# Mutating a minibinder against a Bro-N domain-containing protein

The target is a Bro-N domain-containing protein from Bacillales.

Target sequence: MKTIIRISDVLFKKYGYYVPISEIGYESHEFYAEEIDEALVPKYVIEHLAEPITTESASYTDANGDYYLVMHIETGEVEPYEVWMINDEIIPNFTEMGE

Starting binder: DRERRKEAARVLKRIRRIAREHGIKLSPRSHFLMQSKIMELARSAEKLRIIVEEFRKIEELVRNGASREEIAEALEQFLLIAILLVEEYRRENQ

Backbone model:
């Protein structure tokens, strides 16, 4: 559920989008490390985590057809490992660029 | 169960290998969807069997010397099928 709040907050702050919860695609999964694609999450993030590894994601497609997704990997730290995808690309520092 | 998850994980690894070997760049979105959808289908023996059979059609296409474009199209159709099967699975198990 953190990713639902996260995507809503970030999209509002960056673009002024009000995103109803009903339009957010939410998924929660538990994976073994070999099931997590290293194109999405580097091995060093997950290789020492207790399995199964908890993930959650939230996604939203805006009126222009732009697709936003945030994924969290639970690491045992205060903050999860966070990945943002916009359309077909992972965007490092997505949340930092709209200050 | 565990054996179904192992079979699903093998499908994922083979798909990634096929794409790499044929110079097909899968987008991060495609990587995410394949990972999440295929592993969810492992919860159903029926749905997993269907998606494994669809994957074997891709392996046959590759064995028969299909072009890079044909393989890329087949991978796109495979992903769509996986998405639709998950939607069906979720409706059946509300």

All structures and outcomes here are computed, and none has been measured.

## Around target D37, Y67 and M85

Q: Binder H31, in helix 2, hydrogen-bonds to target D37 and rests against D37, A39 and L40. What does H31R do?

A: It is strongly favored by the calculation and becomes the running best. Arginine keeps those neighbors and forms a salt bridge with D37, while binder R16 gains a hydrogen bond to the target's E35 backbone. A dependable positive charge probably suits aspartate better than mostly neutral histidine does.

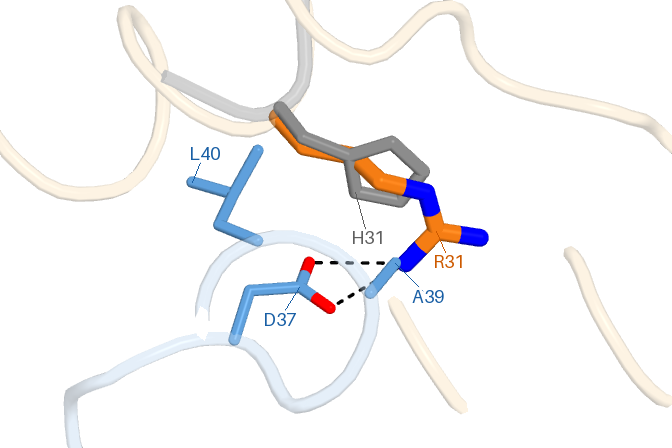
H31R beside target D37, A39 and L40, with the old side chain gray, the new one orange and target residues blue. The close-ups each come from a single predicted structure, whose polar contacts are dashed; some don't hold up in repeat predictions, and the text doesn't count them.

Q: Besides that backbone bond, R16 in helix 1 lies against target D37 and forms a salt bridge with it. How does R16W fare?

A: It is predicted to weaken binding greatly, and no reliable bound arrangement emerges. Tryptophan likely fails because it brings bulk but no charge to an acidic patch.

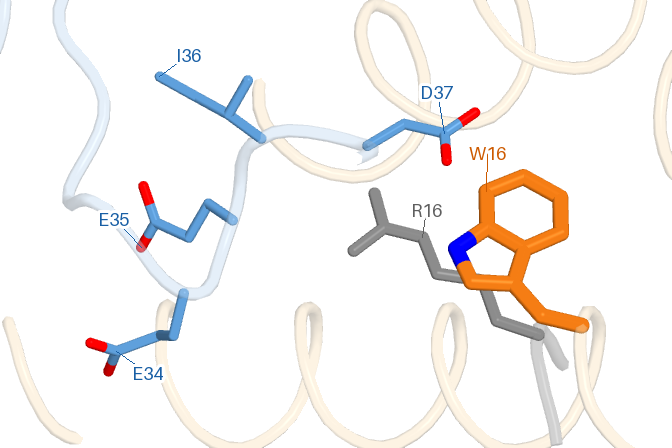
R16W with target E34, E35, I36 and D37.

Q: Binder R29, in helix 2, leans on target Y67 and M85. What follows from R29A?

A: The calculation heavily disfavors it. Alanine only grazes target Y67, M85 and N87, though binder R2 now meets target Y32. Arginine's long side chain presumably covers a surface that a methyl group cannot.

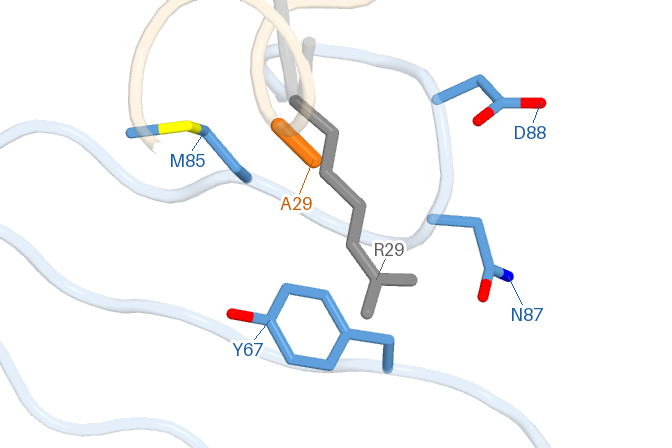
R29A with target Y67, M85, N87 and D88.

Q: Binder P28, at the start of helix 2, nestles against target M85, D88, E89 and I90. What about P28M?

A: Predicted binding is about unchanged, so proline stays. Methionine touches target A39, L40, M85, E89 and I90, and its backbone hydrogen-bonds to that of D88. The contacts do not explain why this wider reach brings no gain.

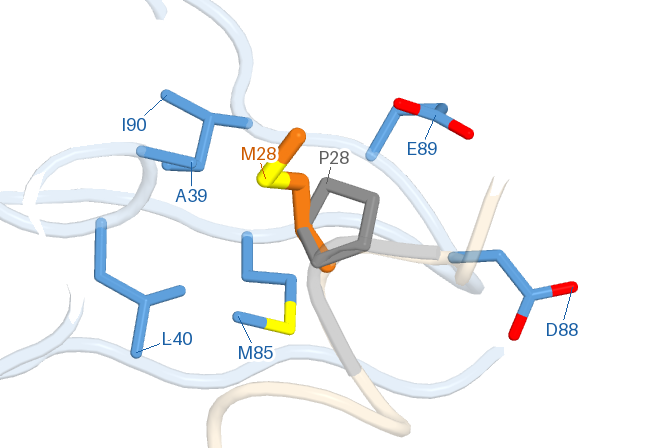
P28M with target A39, L40, M85, D88, E89 and I90.

Q: Binder R31 pairs with target D37 and touches A39 and L40. How does R31Y compare?

A: It is sharply disfavored by the calculation, which cannot place the binder with confidence. Tyrosine cannot form the salt bridge, and its rigid ring may fit poorly.

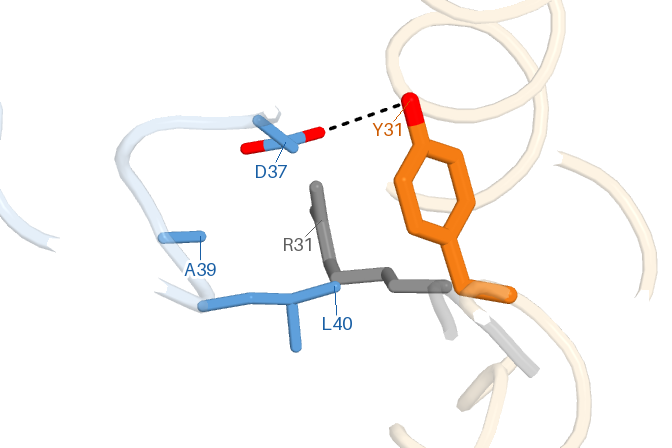
R31Y with target D37, A39 and L40.

Q: Binder R16 still holds target D37 and the E35 backbone. What happens with R16S?

A: Binding is predicted to weaken severely, with no trustworthy model of the complex. Since small serine and large tryptophan both fail, the lost positive charge and reach probably matter more than crowding.

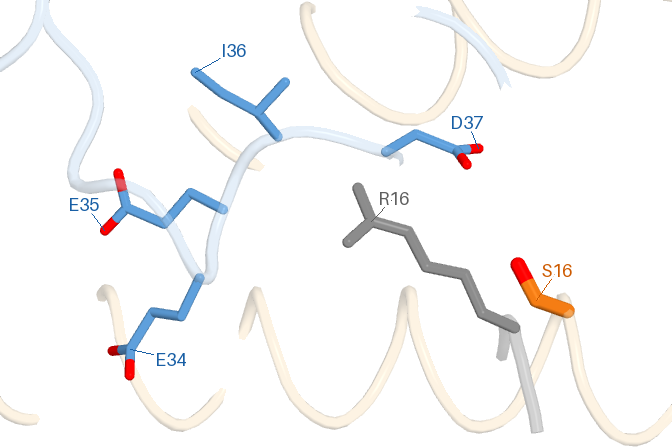
R16S with target E34, E35, I36 and D37.

## Around target H29, F31 and E35

Q: In helix 2, binder Q35 touches target F31, E35 and I36 and hydrogen-bonds to the D37 backbone, while binder S36 meets target H29. What does Q35K+S36F do?

A: The pair is strongly disfavored by the calculation, and the binder's placement becomes uncertain. Lysine may bury a charge beside nonpolar groups, or phenylalanine may crowd H29. This mutant cannot separate the two.

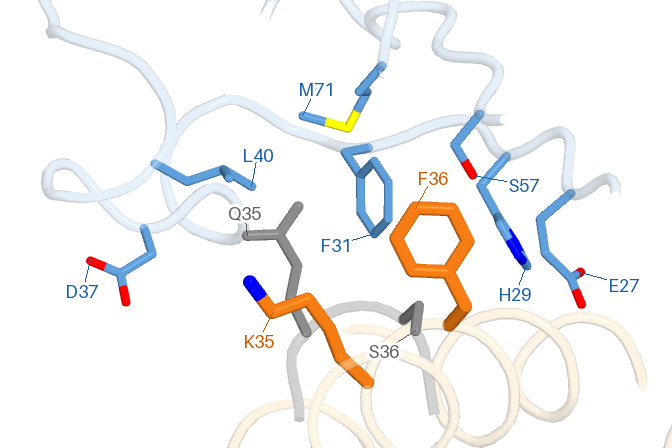
Q35K+S36F with target residues including H29, F31 and D37.

Q: Binder R5, in helix 1, hydrogen-bonds to the target's E30 backbone, lies on Y32 and forms a salt bridge with E35. Can R5M stand in?

A: A large weakening of binding is predicted, and no convincing complex forms. Methionine offers length but neither charge nor a side-chain hydrogen-bond donor, which likely costs both polar links.

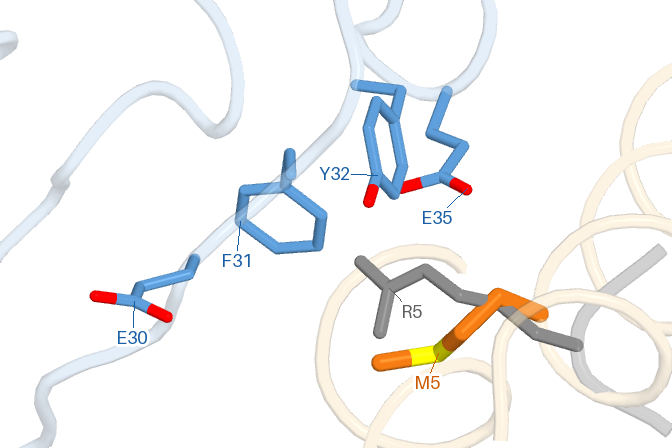
R5M with target E30, F31, Y32 and E35.

Q: Binder L12, also in helix 1, only brushes target E35. What is the effect of L12A?

A: The calculation disfavors it by a wide margin and finds no dependable binding arrangement. So faint a contact does not explain this. Leucine may instead support the binder's own helix packing.

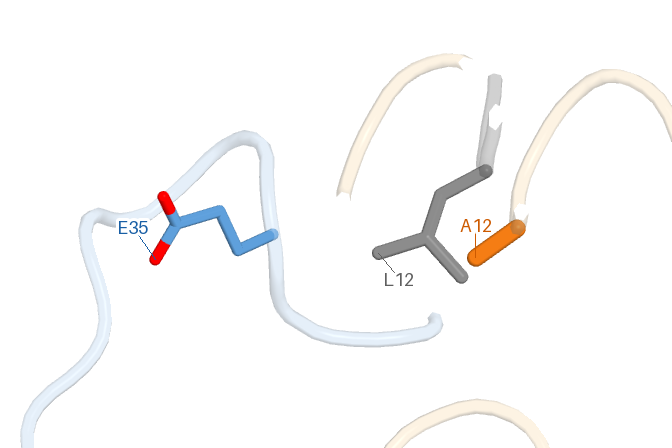
L12A with target E35.

Q: Binder M39, in helix 2, sits against target F31 and E35. How does M39I do?

A: It is predicted to strengthen binding and joins H31R in the running best. Isoleucine keeps both partners, and binder A9 now touches target E34. The shorter, stiffer side chain may let the binder settle closer.

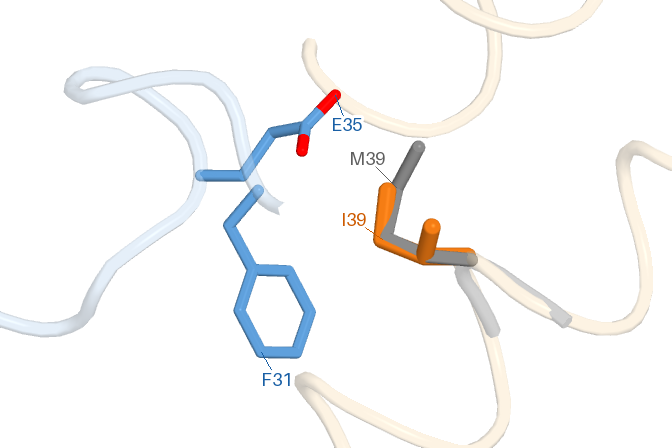
M39I with target F31 and E35.

Q: Binder Q35 still touches target F31, E35 and I36 and bonds to the D37 backbone, and binder S36 touches target H29. What comes of Q35M+S36T?

A: The calculation favors the pair, and both are carried into the running best. Methionine gives up the hydrogen bond but adds target L40 to its neighbors. Threonine stays on H29, and binder F32 loses touch with target M85. Better nonpolar packing is a plausible reason, though neither mutation can be credited alone.

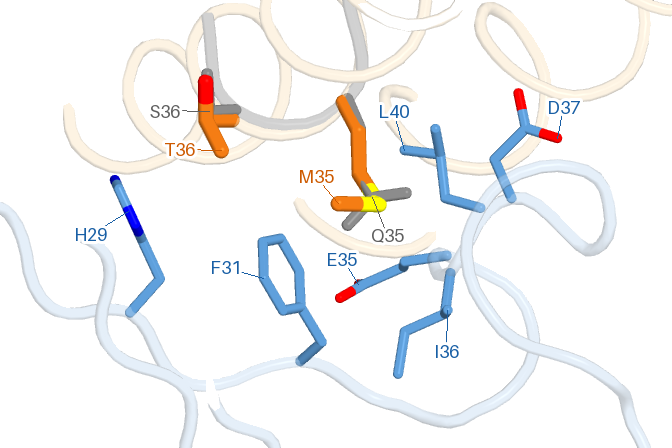
Q35M+S36T with target H29, F31, E35, I36, D37 and L40.

## Around target I36, D37 and L40

Q: In this running best, binder R31 retains its salt bridge to target D37 and its contacts with A39 and L40. What does R31Y do here?

A: It is predicted to weaken binding greatly. Tyrosine touches D37 and L40 but loses A39 and the salt bridge. Binder R16 loses its bond to the target's E35 backbone, and binder P28 leaves target M85 and D88, although binder F32 regains M85. Losing the charge pair seems to disturb the wider interface.

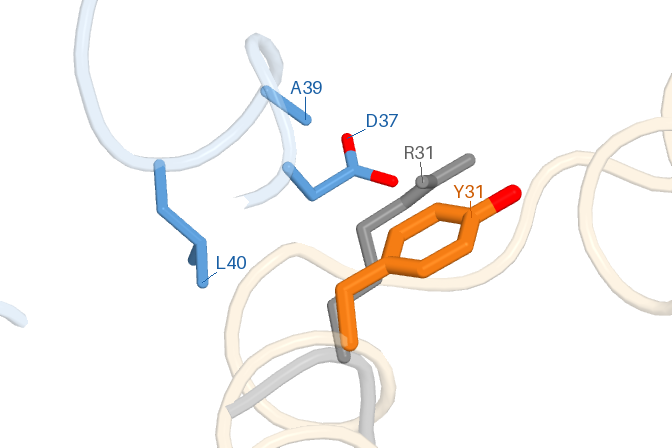
R31Y in the updated binder, with target D37, A39 and L40.

Q: Binder M35 lies among target F31, E35, I36 and L40. How does M35F fare?

A: It is disfavored by the calculation. The ring keeps the first three but misses L40, and binder I39 comes off target F31. New contacts from binder L12, R16 and F32, to target E35, the I36 backbone and M85 respectively, do not compensate. A rigid ring probably fits less well than a flexible chain.

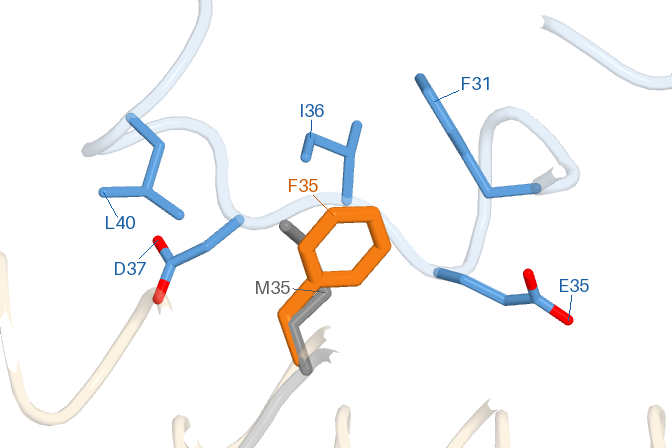
M35F with target F31, E35, I36, D37 and L40.

Q: Binder R16 rests on target D37, pairs with its charge and bonds to the E35 backbone. What about R16K?

A: The calculation shows no clear preference, and arginine is retained. Lysine keeps only the salt bridge, while binder R2 pairs with target E34 and binder M35 touches D37. Set beside tryptophan and serine, this suggests that a long, positive side chain is the main requirement.

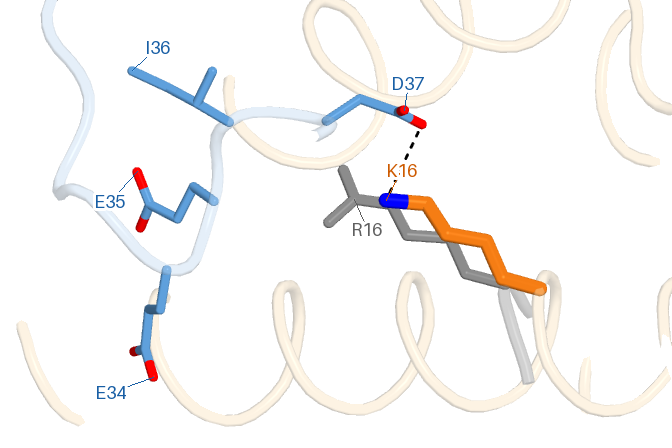
R16K with target E34, E35, I36 and D37.

Q: With binder M35 contacting target F31, E35, I36 and L40, what does M35I do?

A: Predicted binding weakens sharply. Isoleucine touches target F31, I36 and D37 but loses E35 and L40, and binder F32 parts from target S57. Being nonpolar is apparently not enough, and the shorter, branched chain may be unable to span the site.

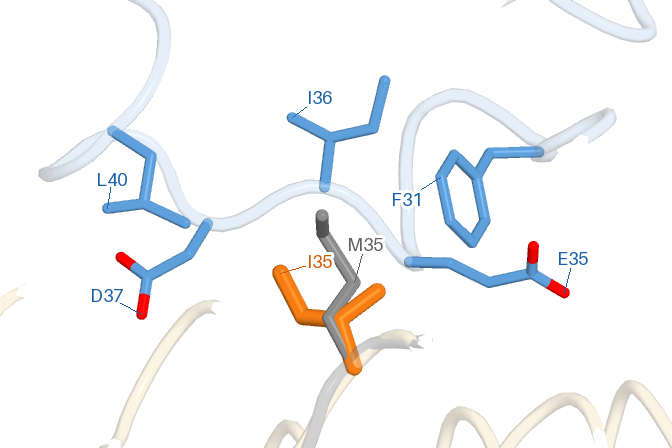
M35I with target F31, E35, I36, D37 and L40.

## Along target E27 to Y32

Q: Binder R5 engages the target's E30 backbone, Y32 and E35, and binder T36 touches target H29. What results from R5L+T36Q?

A: The calculation strongly disfavors this mutant. Leucine keeps only Y32, and glutamine stays on H29. Target E27 loses its salt bridge to binder K37 and has the like-charged binder E40 nearby. Binder F32 trades target S57 for M85. Losing R5's polar links probably hurts, as with R5M, but T36Q may contribute.

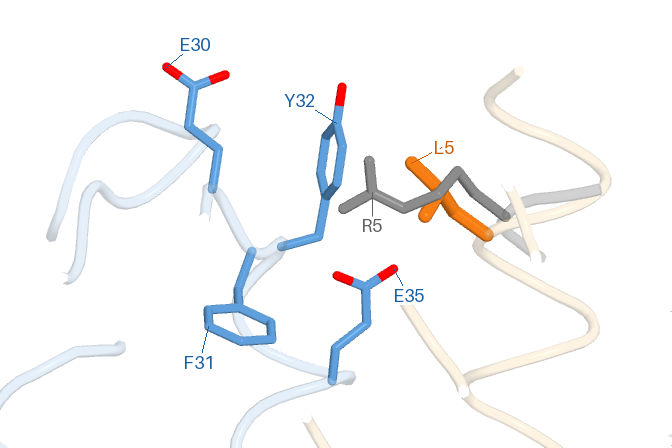
R5L with target E30, F31, Y32 and E35.

Q: Binder R5 has those same three partners, and binder R90, in helix 4, forms a salt bridge with target E27. How does R5K+R90P do?

A: It is predicted to weaken binding. Lysine preserves the E30 hydrogen bond, the Y32 contact and the E35 salt bridge, and binder M35 gains target D37. Proline makes no lasting contact with the target and may distort its helix. That makes R90P the likelier cause, though neither mutation is tested alone.

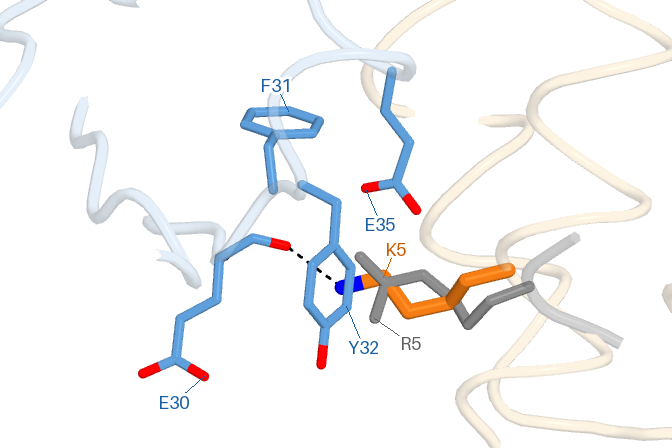
R5K with target E30, F31, Y32 and E35.

## The whole interface

The best design overall is H31R+Q35M+S36T+M39I. The calculation favors it strongly over the start and models its interface with confidence.

Final binder: DRERRKEAARVLKRIRRIAREHGIKLSPRSRFLMMTKIIELARSAEKLRIIVEEFRKIEELVRNGASREEIAEALEQFLLIAILLVEEYRRENQ

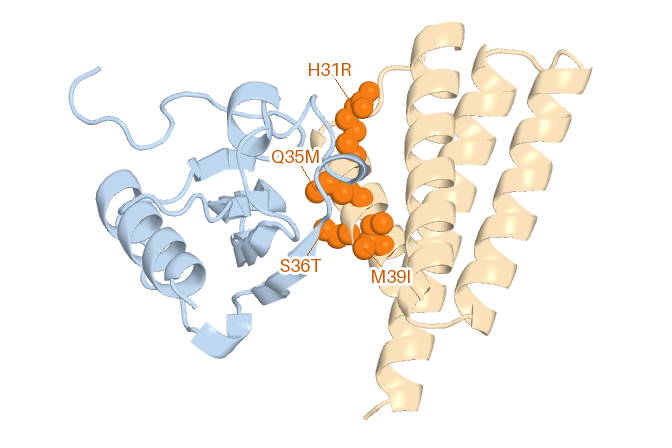
The final complex, with the target pale blue, the binder pale orange and side chains that differ from the start as orange spheres.

The predictions favor long, positive side chains facing this target's acidic residues: arginine at binder position 31 and arginine or lysine at 16 for target D37, and R5 for target E35 and the E30 backbone. Binder K13 pairs with target E34, and binder K37 and R90 with target E27, though none of these three is tested alone.

Among those charges, the predictions favor well-fitted nonpolar packing. Against target F31, that means isoleucine at binder 39 and flexible methionine at 35, the latter favored together with threonine at 36. Binder R29 needs its reach to target Y67 and M85, while position 28 accepts proline or methionine. Binder F32, never mutated, covers target L40, S57, L69 and M71.

The predictions argue against uncharged replacements at binder 5, 16 and 31, phenylalanine or isoleucine at 35, and the pairs Q35K+S36F and R5K+R90P. They also disfavor trimming R29 or L12 to alanine, even though L12 hardly meets the target.